Client: What is the target, and where does the binder sit?

Consultant: It is a cysteine hydrolase from Candidatus Marinimicrobia, possibly just one domain of it. The site spans strands, neighboring loops and short helical stretches.

Client: The target sequence is: MIPKNAVLFIVDIQDGFDEPHFGNRNNHEAESNVARLLAAWRKSARPVMYAQHHSLNSDSPLHPSHPGVAIKQIVKPEAGEQVFFKTVNSAFIGTDLEEVLHEKGYDTLVFTGFTTNYCVSTTVRMASNLGFKTFVISDATASWDTVDHTGKTHPAETIHEIALANLHDEFATVLDSESLLAELEG

The starting 65-residue minibinder is: MRELSPEERKYAEELAEEYGLTDEDREELYQFMLDFYEENNPSSKNKEIIVMYIFFQWAREKAAQ

Modelled complex:
Amino acid sequence: MIPKNAVLFIVDIQDGFDEPHFGNRNNHEAESNVARLLAAWRKSARPVMYAQHHSLNSDSPLHPSHPGVAIKQIVKPEAGEQVFFKTVNSAFIGTDLEEVLHEKGYDTLVFTGFTTNYCVSTTVRMASNLGFKTFVISDATASWDTVDHTGKTHPAETIHEIALANLHDEFATVLDSESLLAELEG
Amino acid sequence: MRELSPEERKYAEELAEEYGLTDEDREELYQFMLDFYEENNPSSKNKEIIVMYIFFQWAREKAAQ
């Protein structure tokens, strides 16, 4: 059961993630799935919030001086949908996200965005430890090919699946977009 | 109506000086910043990063005119 005031929380869906040096990603439909969820959330007057990553590295495509910092147009925030500017993986660190959630009485967060294994994972784990009920949407999140400490590259799909496995039933309930939308109708 | 804090104004003035903004550009930037805060209510404990983001957003939009 997804409460009426469950927050759709969109993490770091920014133009800069399309830069070629990030390598291959999975879930190429993630943005369109977030857009579908966003439309449903707005139609039912449910709260939407965003994290936007602002790298402190001026060479990063996610630095404020680079156009890549922009939240992708397909999921562009509307007036009243708060955007939390973060400089680390957790959207709770360096922001007033926790304070805002408590002030508004929001205790349930539905996470989407980039990347499943980094900012999504970190924020979800922190939210769970802070006492929030959390969901992660498997086809509305994505990961990239990741090099391990031995120099081996692991495919994005593997990284994503393992990241979700590590979250499910311990920190979050993992659902796909279709299952989530069906629950909004129930 | 929200006003720019002394801290926000200082960061904006530093960027305006660095990029050589005219007095007219500075007034336009400050109004753009006020509009941004009203419309978006951004949240960060790093005020400098917020101001930098708004500045470059303004600069990109101005260049597109």

How are the replacements judged?

Consultant: Every structure and outcome is computed rather than measured, with each effect drawn from comparing a variant's predicted interface with that of the best design so far.

Client: What does p.Phe36Trp do in the binder's second helix?

Consultant: Phe36 only grazes target Phe85. The replacement is expected to help, and is carried forward. Tryptophan packs against Phe85, probably because its larger ring reaches farther.

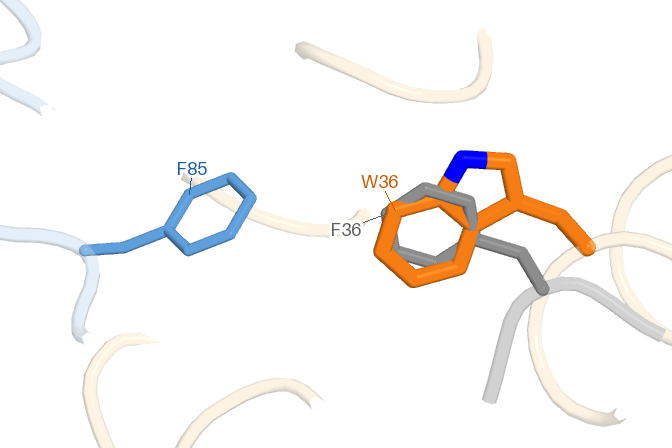
Binder p.Phe36Trp beside target Phe85, with the old side chain gray, the new one orange and the target blue. In every panel, a dashed line is a polar contact in that particular model; only those that persist from model to model count as bonds in the text.

Client: And p.Ile50Trp, p.Met52Phe and p.Tyr53Leu together, in the third helix?

Consultant: Ile50 rests on target Phe85, Met52 on target Pro64, and Tyr53 on target His54, Val69 and Phe85. The combination is expected to hurt badly. No reliable placement emerges, and this variant cannot separate the three effects.

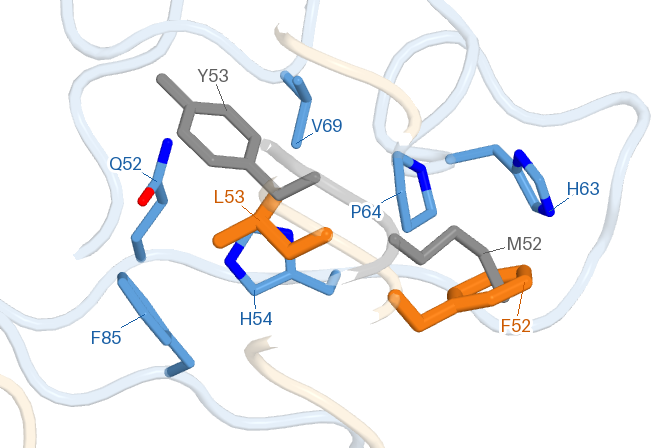
Binder p.Tyr53Leu and p.Met52Phe near target His54, Pro64, Val69 and Phe85.

Client: What about p.Ile49Pro in that helix?

Consultant: Ile49 lies against target His54 and Pro64. Proline is expected to hurt. The binder's position becomes uncertain, perhaps because proline shortens the side chain and lacks the backbone NH that helices use for hydrogen bonding.

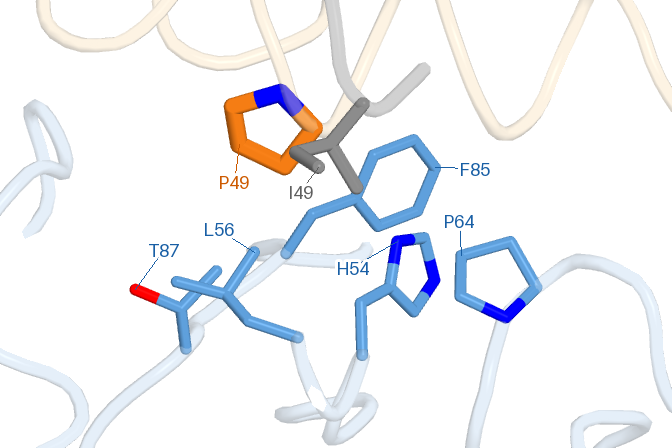
Binder p.Ile49Pro near target His54, Pro64 and Phe85.

Client: Does p.Met1Gly matter?

Consultant: Met1 has no lasting contact with the target. No real change is expected, so methionine stays. Glycine makes no steady contact either, although binder Ser43 now touches target Gln82.

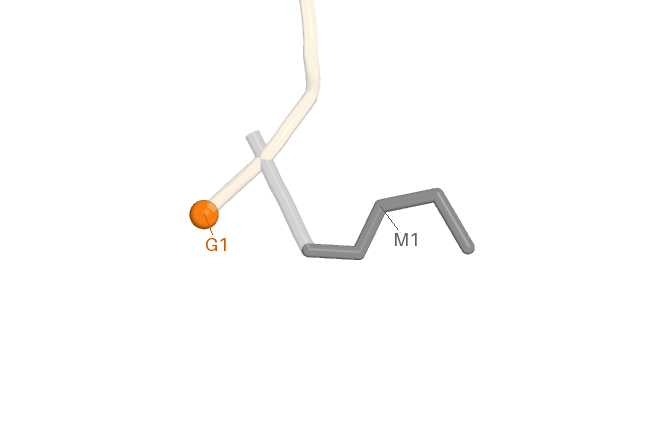
Binder p.Met1Gly, with the old binder laid onto the new pose and no target residue close enough to draw.

Client: How does p.Tyr53Lys fare?

Consultant: The tyrosine sits among target His54, Val69 and Phe85. Lysine is expected to hurt severely, and the complex cannot be modelled with confidence. A flexible, charged chain probably substitutes poorly for a flat ring in this largely nonpolar patch.

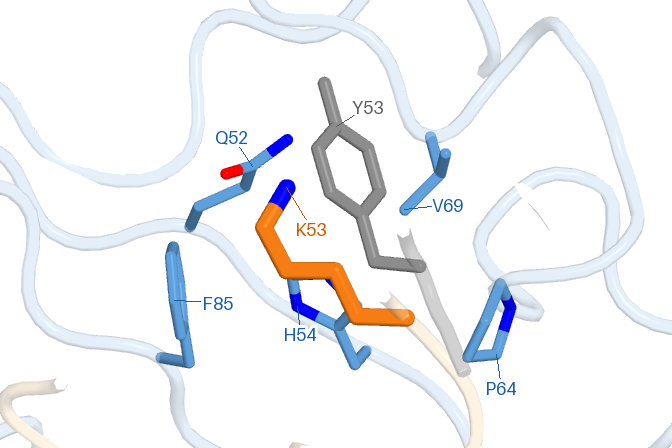
Binder p.Tyr53Lys among target His54, Val69 and Phe85.

Client: And p.Phe56Met, farther along the helix?

Consultant: Phe56 covers target Pro64 and Ser65. This replacement is expected to hurt. No dependable pose results, which suggests that hydrophobicity alone is insufficient; aromatic faces often stack well on proline.

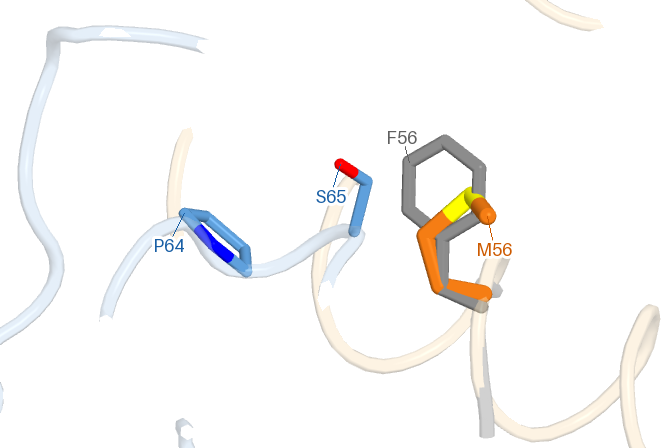
Binder p.Phe56Met beside target Pro64 and Ser65.

Client: What happens with p.Arg60Ala?

Consultant: Arg60 hydrogen-bonds to the backbone of target Ser65 and leans on target Pro67. Alanine is expected to make little difference, and is not kept. It loses both contacts, while binder Ser43 and Asn46 adjust theirs, so the arginine seems dispensable.

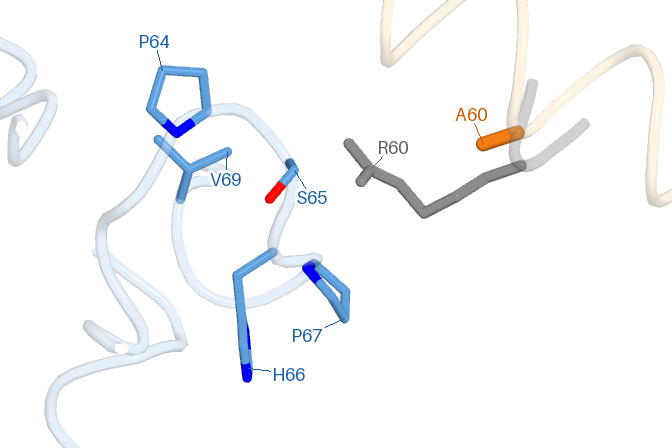
Binder p.Arg60Ala near target Ser65, His66 and Pro67.

Client: What of p.Asn46Thr, in the loop before the third helix?

Consultant: Asn46 hydrogen-bonds to the backbone of target Phe85 and Gly94. The expected effect is negligible, and asparagine remains. Threonine merely brushes Gly94, so those bonds apparently add little overall.

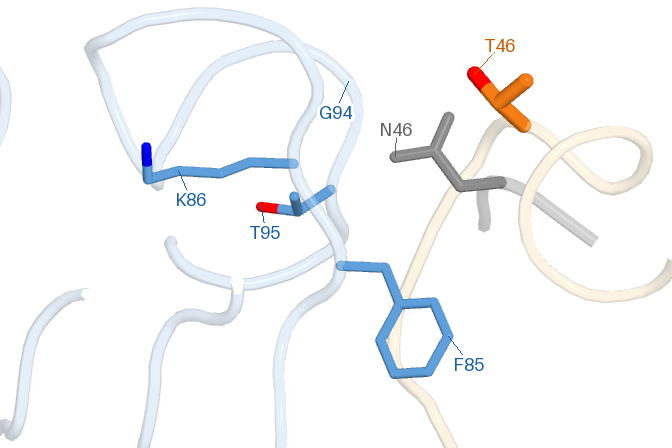
Binder p.Asn46Thr near target Phe85 and Gly94.

Client: How about p.Phe56Val?

Consultant: This removes the ring lying over target Pro64 and Ser65. It is expected to hurt greatly. The placement is unreliable; valine likely covers too little of that loop, and its branching near the backbone suits helices poorly.

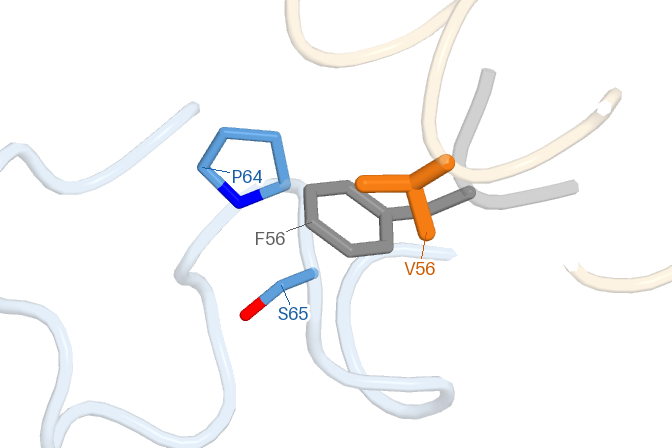
Binder p.Phe56Val beside target Pro64 and Ser65.

Client: And p.Tyr53Asn?

Consultant: Again the ring against target His54, Val69 and Phe85 goes. Asparagine is expected to hurt a great deal, leaving no trustworthy pose. Together with the lysine result, this suggests a need for broad aromatic packing that a small polar amide cannot supply.

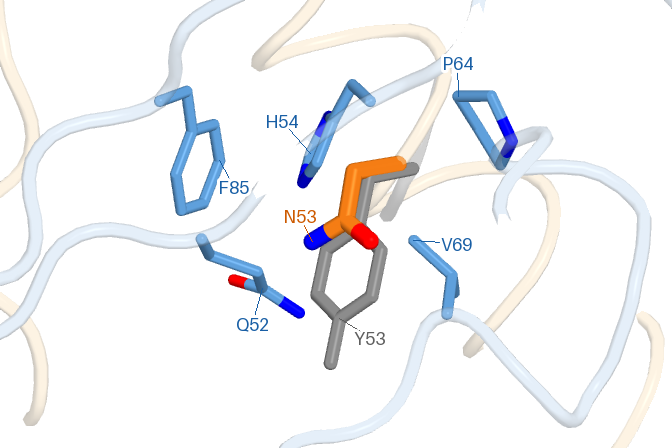
Binder p.Tyr53Asn among target His54, Val69 and Phe85.

Client: What does p.Met52Phe do alone?

Consultant: Met52 packs against target Pro64. Phenylalanine is expected to hurt. It still packs there, so the contacts do not explain the loss; methionine's flexibility may simply fit better.

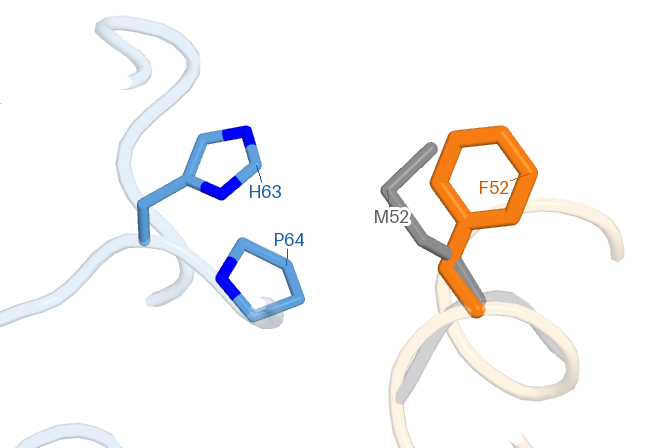
Binder p.Met52Phe beside target His63 and Pro64.

Client: Back in the loop, what about p.Lys45Asn?

Consultant: Lys45 runs along target Gly94, Thr95 and Asp96, and forms a salt bridge with target Glu99. The variant is expected to perform about the same, so lysine stays. Asparagine loses the bridge and only skims the other three, while binder Ser43 gains a hydrogen bond to target Gln82. The charge pair seems optional.

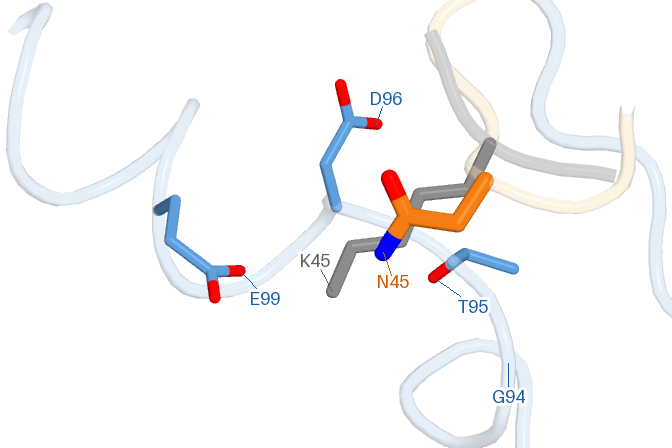
Binder p.Lys45Asn near target Gly94, Thr95, Asp96 and Glu99.

Client: And p.Pro42Val?

Consultant: Pro42, in the same loop, rests against target Phe85. Valine is expected to help, and joins Trp36 in the best design so far. It also packs on Phe85. Binder Ser43 gains a hydrogen bond to target Gln82 and leaves target Phe84, while binder Trp36 loses its packing on Phe85. Removing proline's constraint may let the loop settle better against the target strand.

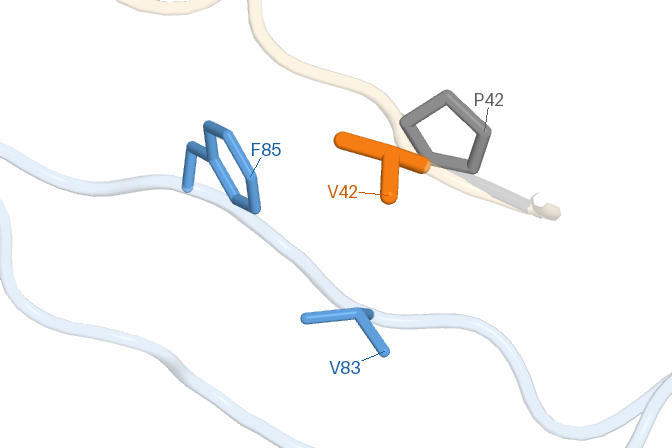
Binder p.Pro42Val beside target Val83 and Phe85.

Client: What does p.Met1Gly do on this background?

Consultant: Met1 still has no steady partner on the target. Glycine is expected to leave things much as they are, and is not adopted. It finds no partner either, consistent with a terminus outside the interface.

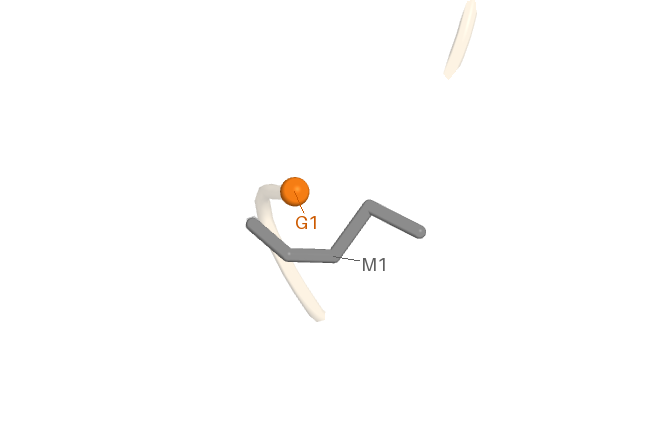
Binder p.Met1Gly, with no target residue near enough to show.

Client: How does p.Lys45Gln compare?

Consultant: Here Lys45 packs on target Gly94 and Thr95, bonds backbone to backbone with Gly94, and pairs with target Glu99. Essentially no change is expected, and lysine is retained. Glutamine keeps the packing and backbone bond, exchanging the salt bridge for a hydrogen bond to the Thr95 backbone. Again, charge appears unnecessary.

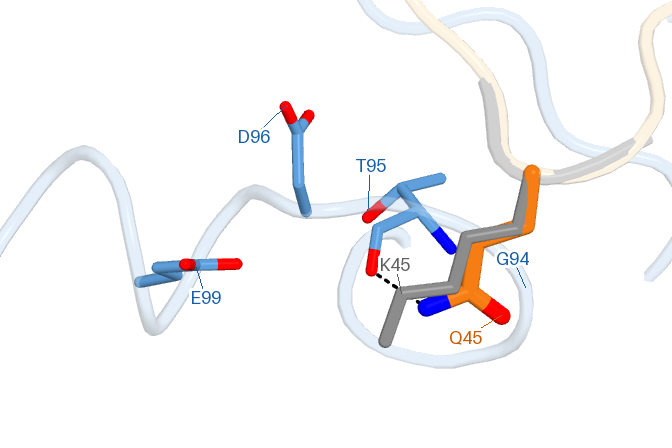
Binder p.Lys45Gln near target Gly94, Thr95 and Glu99.

Client: What about p.Ser43Ile?

Consultant: Ser43 hydrogen-bonds to target Gln82 and Asp96, while its backbone pairs with that of target Val83 and Phe85. Isoleucine is expected to hurt sharply. The backbone pairing survives, but the side chain now packs on target Gln82, Phe84 and Asp96 without hydrogen bonds. Binder Trp36 regains target Phe85 and binder Lys45 gains a bridge to Asp96, apparently without compensating. A bulky hydrocarbon probably deprives these polar groups of a partner.

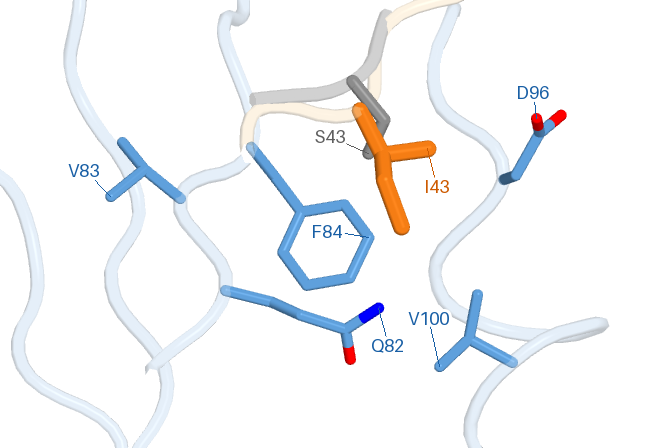
Binder p.Ser43Ile among target Gln82, Phe84 and Asp96.

Client: And p.Trp36Phe, p.Tyr37Phe and p.Arg60Phe together?

Consultant: Trp36 now makes only glancing contact with target Phe85, Tyr37 has no steady target contact, and Arg60 bonds to the target Ser65 backbone and touches target Pro67. The combination is expected to help greatly, and all three are carried forward, restoring the original Phe36. Neither Phe36 nor Phe37 steadily touches the target, whereas Phe60 spreads across target Ser65, His66 and Pro67. That packing is a plausible cause, but no variant isolates it.

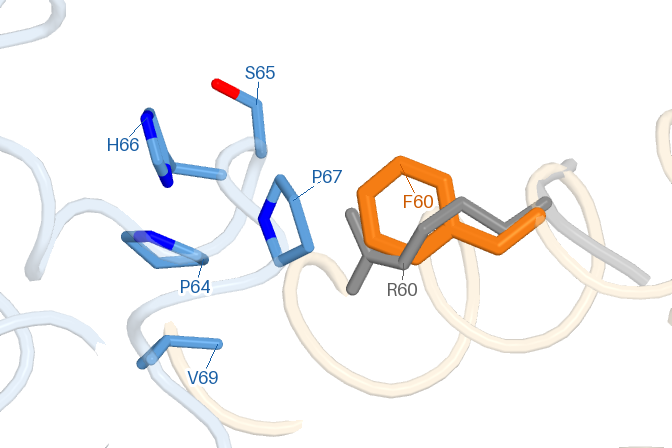
Binder p.Arg60Phe beside target Ser65, His66 and Pro67.

Client: With those in place, what does p.Phe56Ala do?

Consultant: Phe56 still lies over target Pro64 and Ser65. Alanine is expected to hurt. It touches only Ser65, and binder Phe60 loses target His66 and Pro67, though binder Ile49 picks up target Thr87. The ring at 56 may both cover the proline and help seat its neighbor.

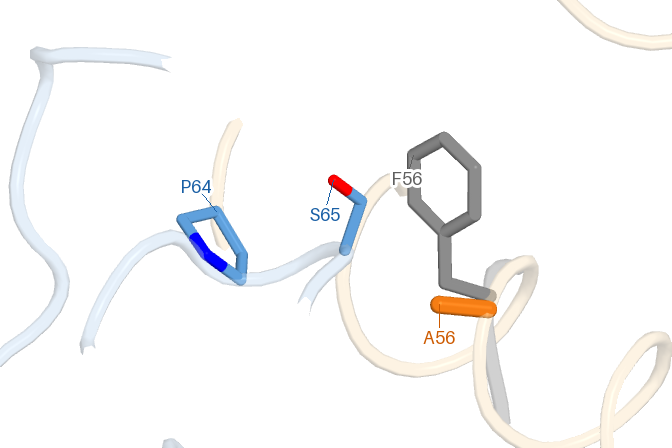
Binder p.Phe56Ala beside target Pro64 and Ser65.

Client: Which design comes out best overall?

Consultant: The one carrying p.Tyr37Phe, p.Pro42Val and p.Arg60Phe. Its predicted interface is confident and far better than the starting one.

Its sequence is: MRELSPEERKYAEELAEEYGLTDEDREELYQFMLDFFEENNVSSKNKEIIVMYIFFQWAFEKAAQ

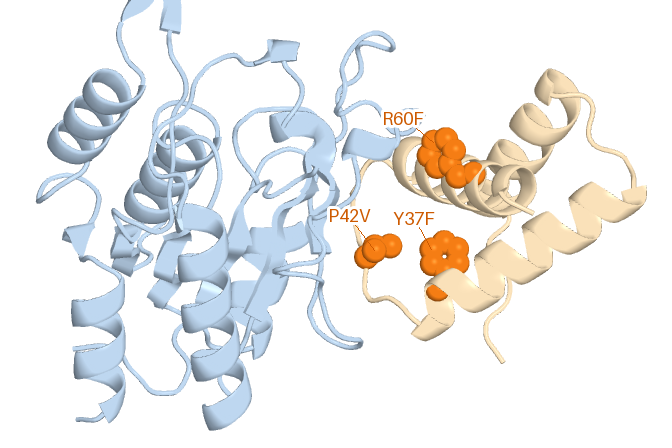
The whole final complex, with the target pale blue, the binder pale orange and side chains that differ from the start as orange spheres.

Client: So what does this target want from a binder?

Consultant: The predictions favor two adjoining contact regions. One is a binder loop whose backbone pairs with target Val83 and Phe85. It favors valine over proline at 42, and a small hydrogen-bonding serine at 43, facing target Gln82 and Asp96.

The other is a largely nonpolar helix face. Binder Tyr53 supplies a ring against target His54, Val69 and Phe85, and binder Phe56 supplies one over target Pro64 and Ser65. Binder Ile49, Ile50 and Met52 fill in around them. Binder Phe60 extends the packing to target Pro67, though its benefit is seen only in combination.

On the binder, the predictions argue against isoleucine at 43, proline at 49, phenylalanine at 52, and giving up the rings at 53 or 56. Positions 1, 45 and 46 tolerate the replacements tried, and the salt bridge to target Glu99 appears optional.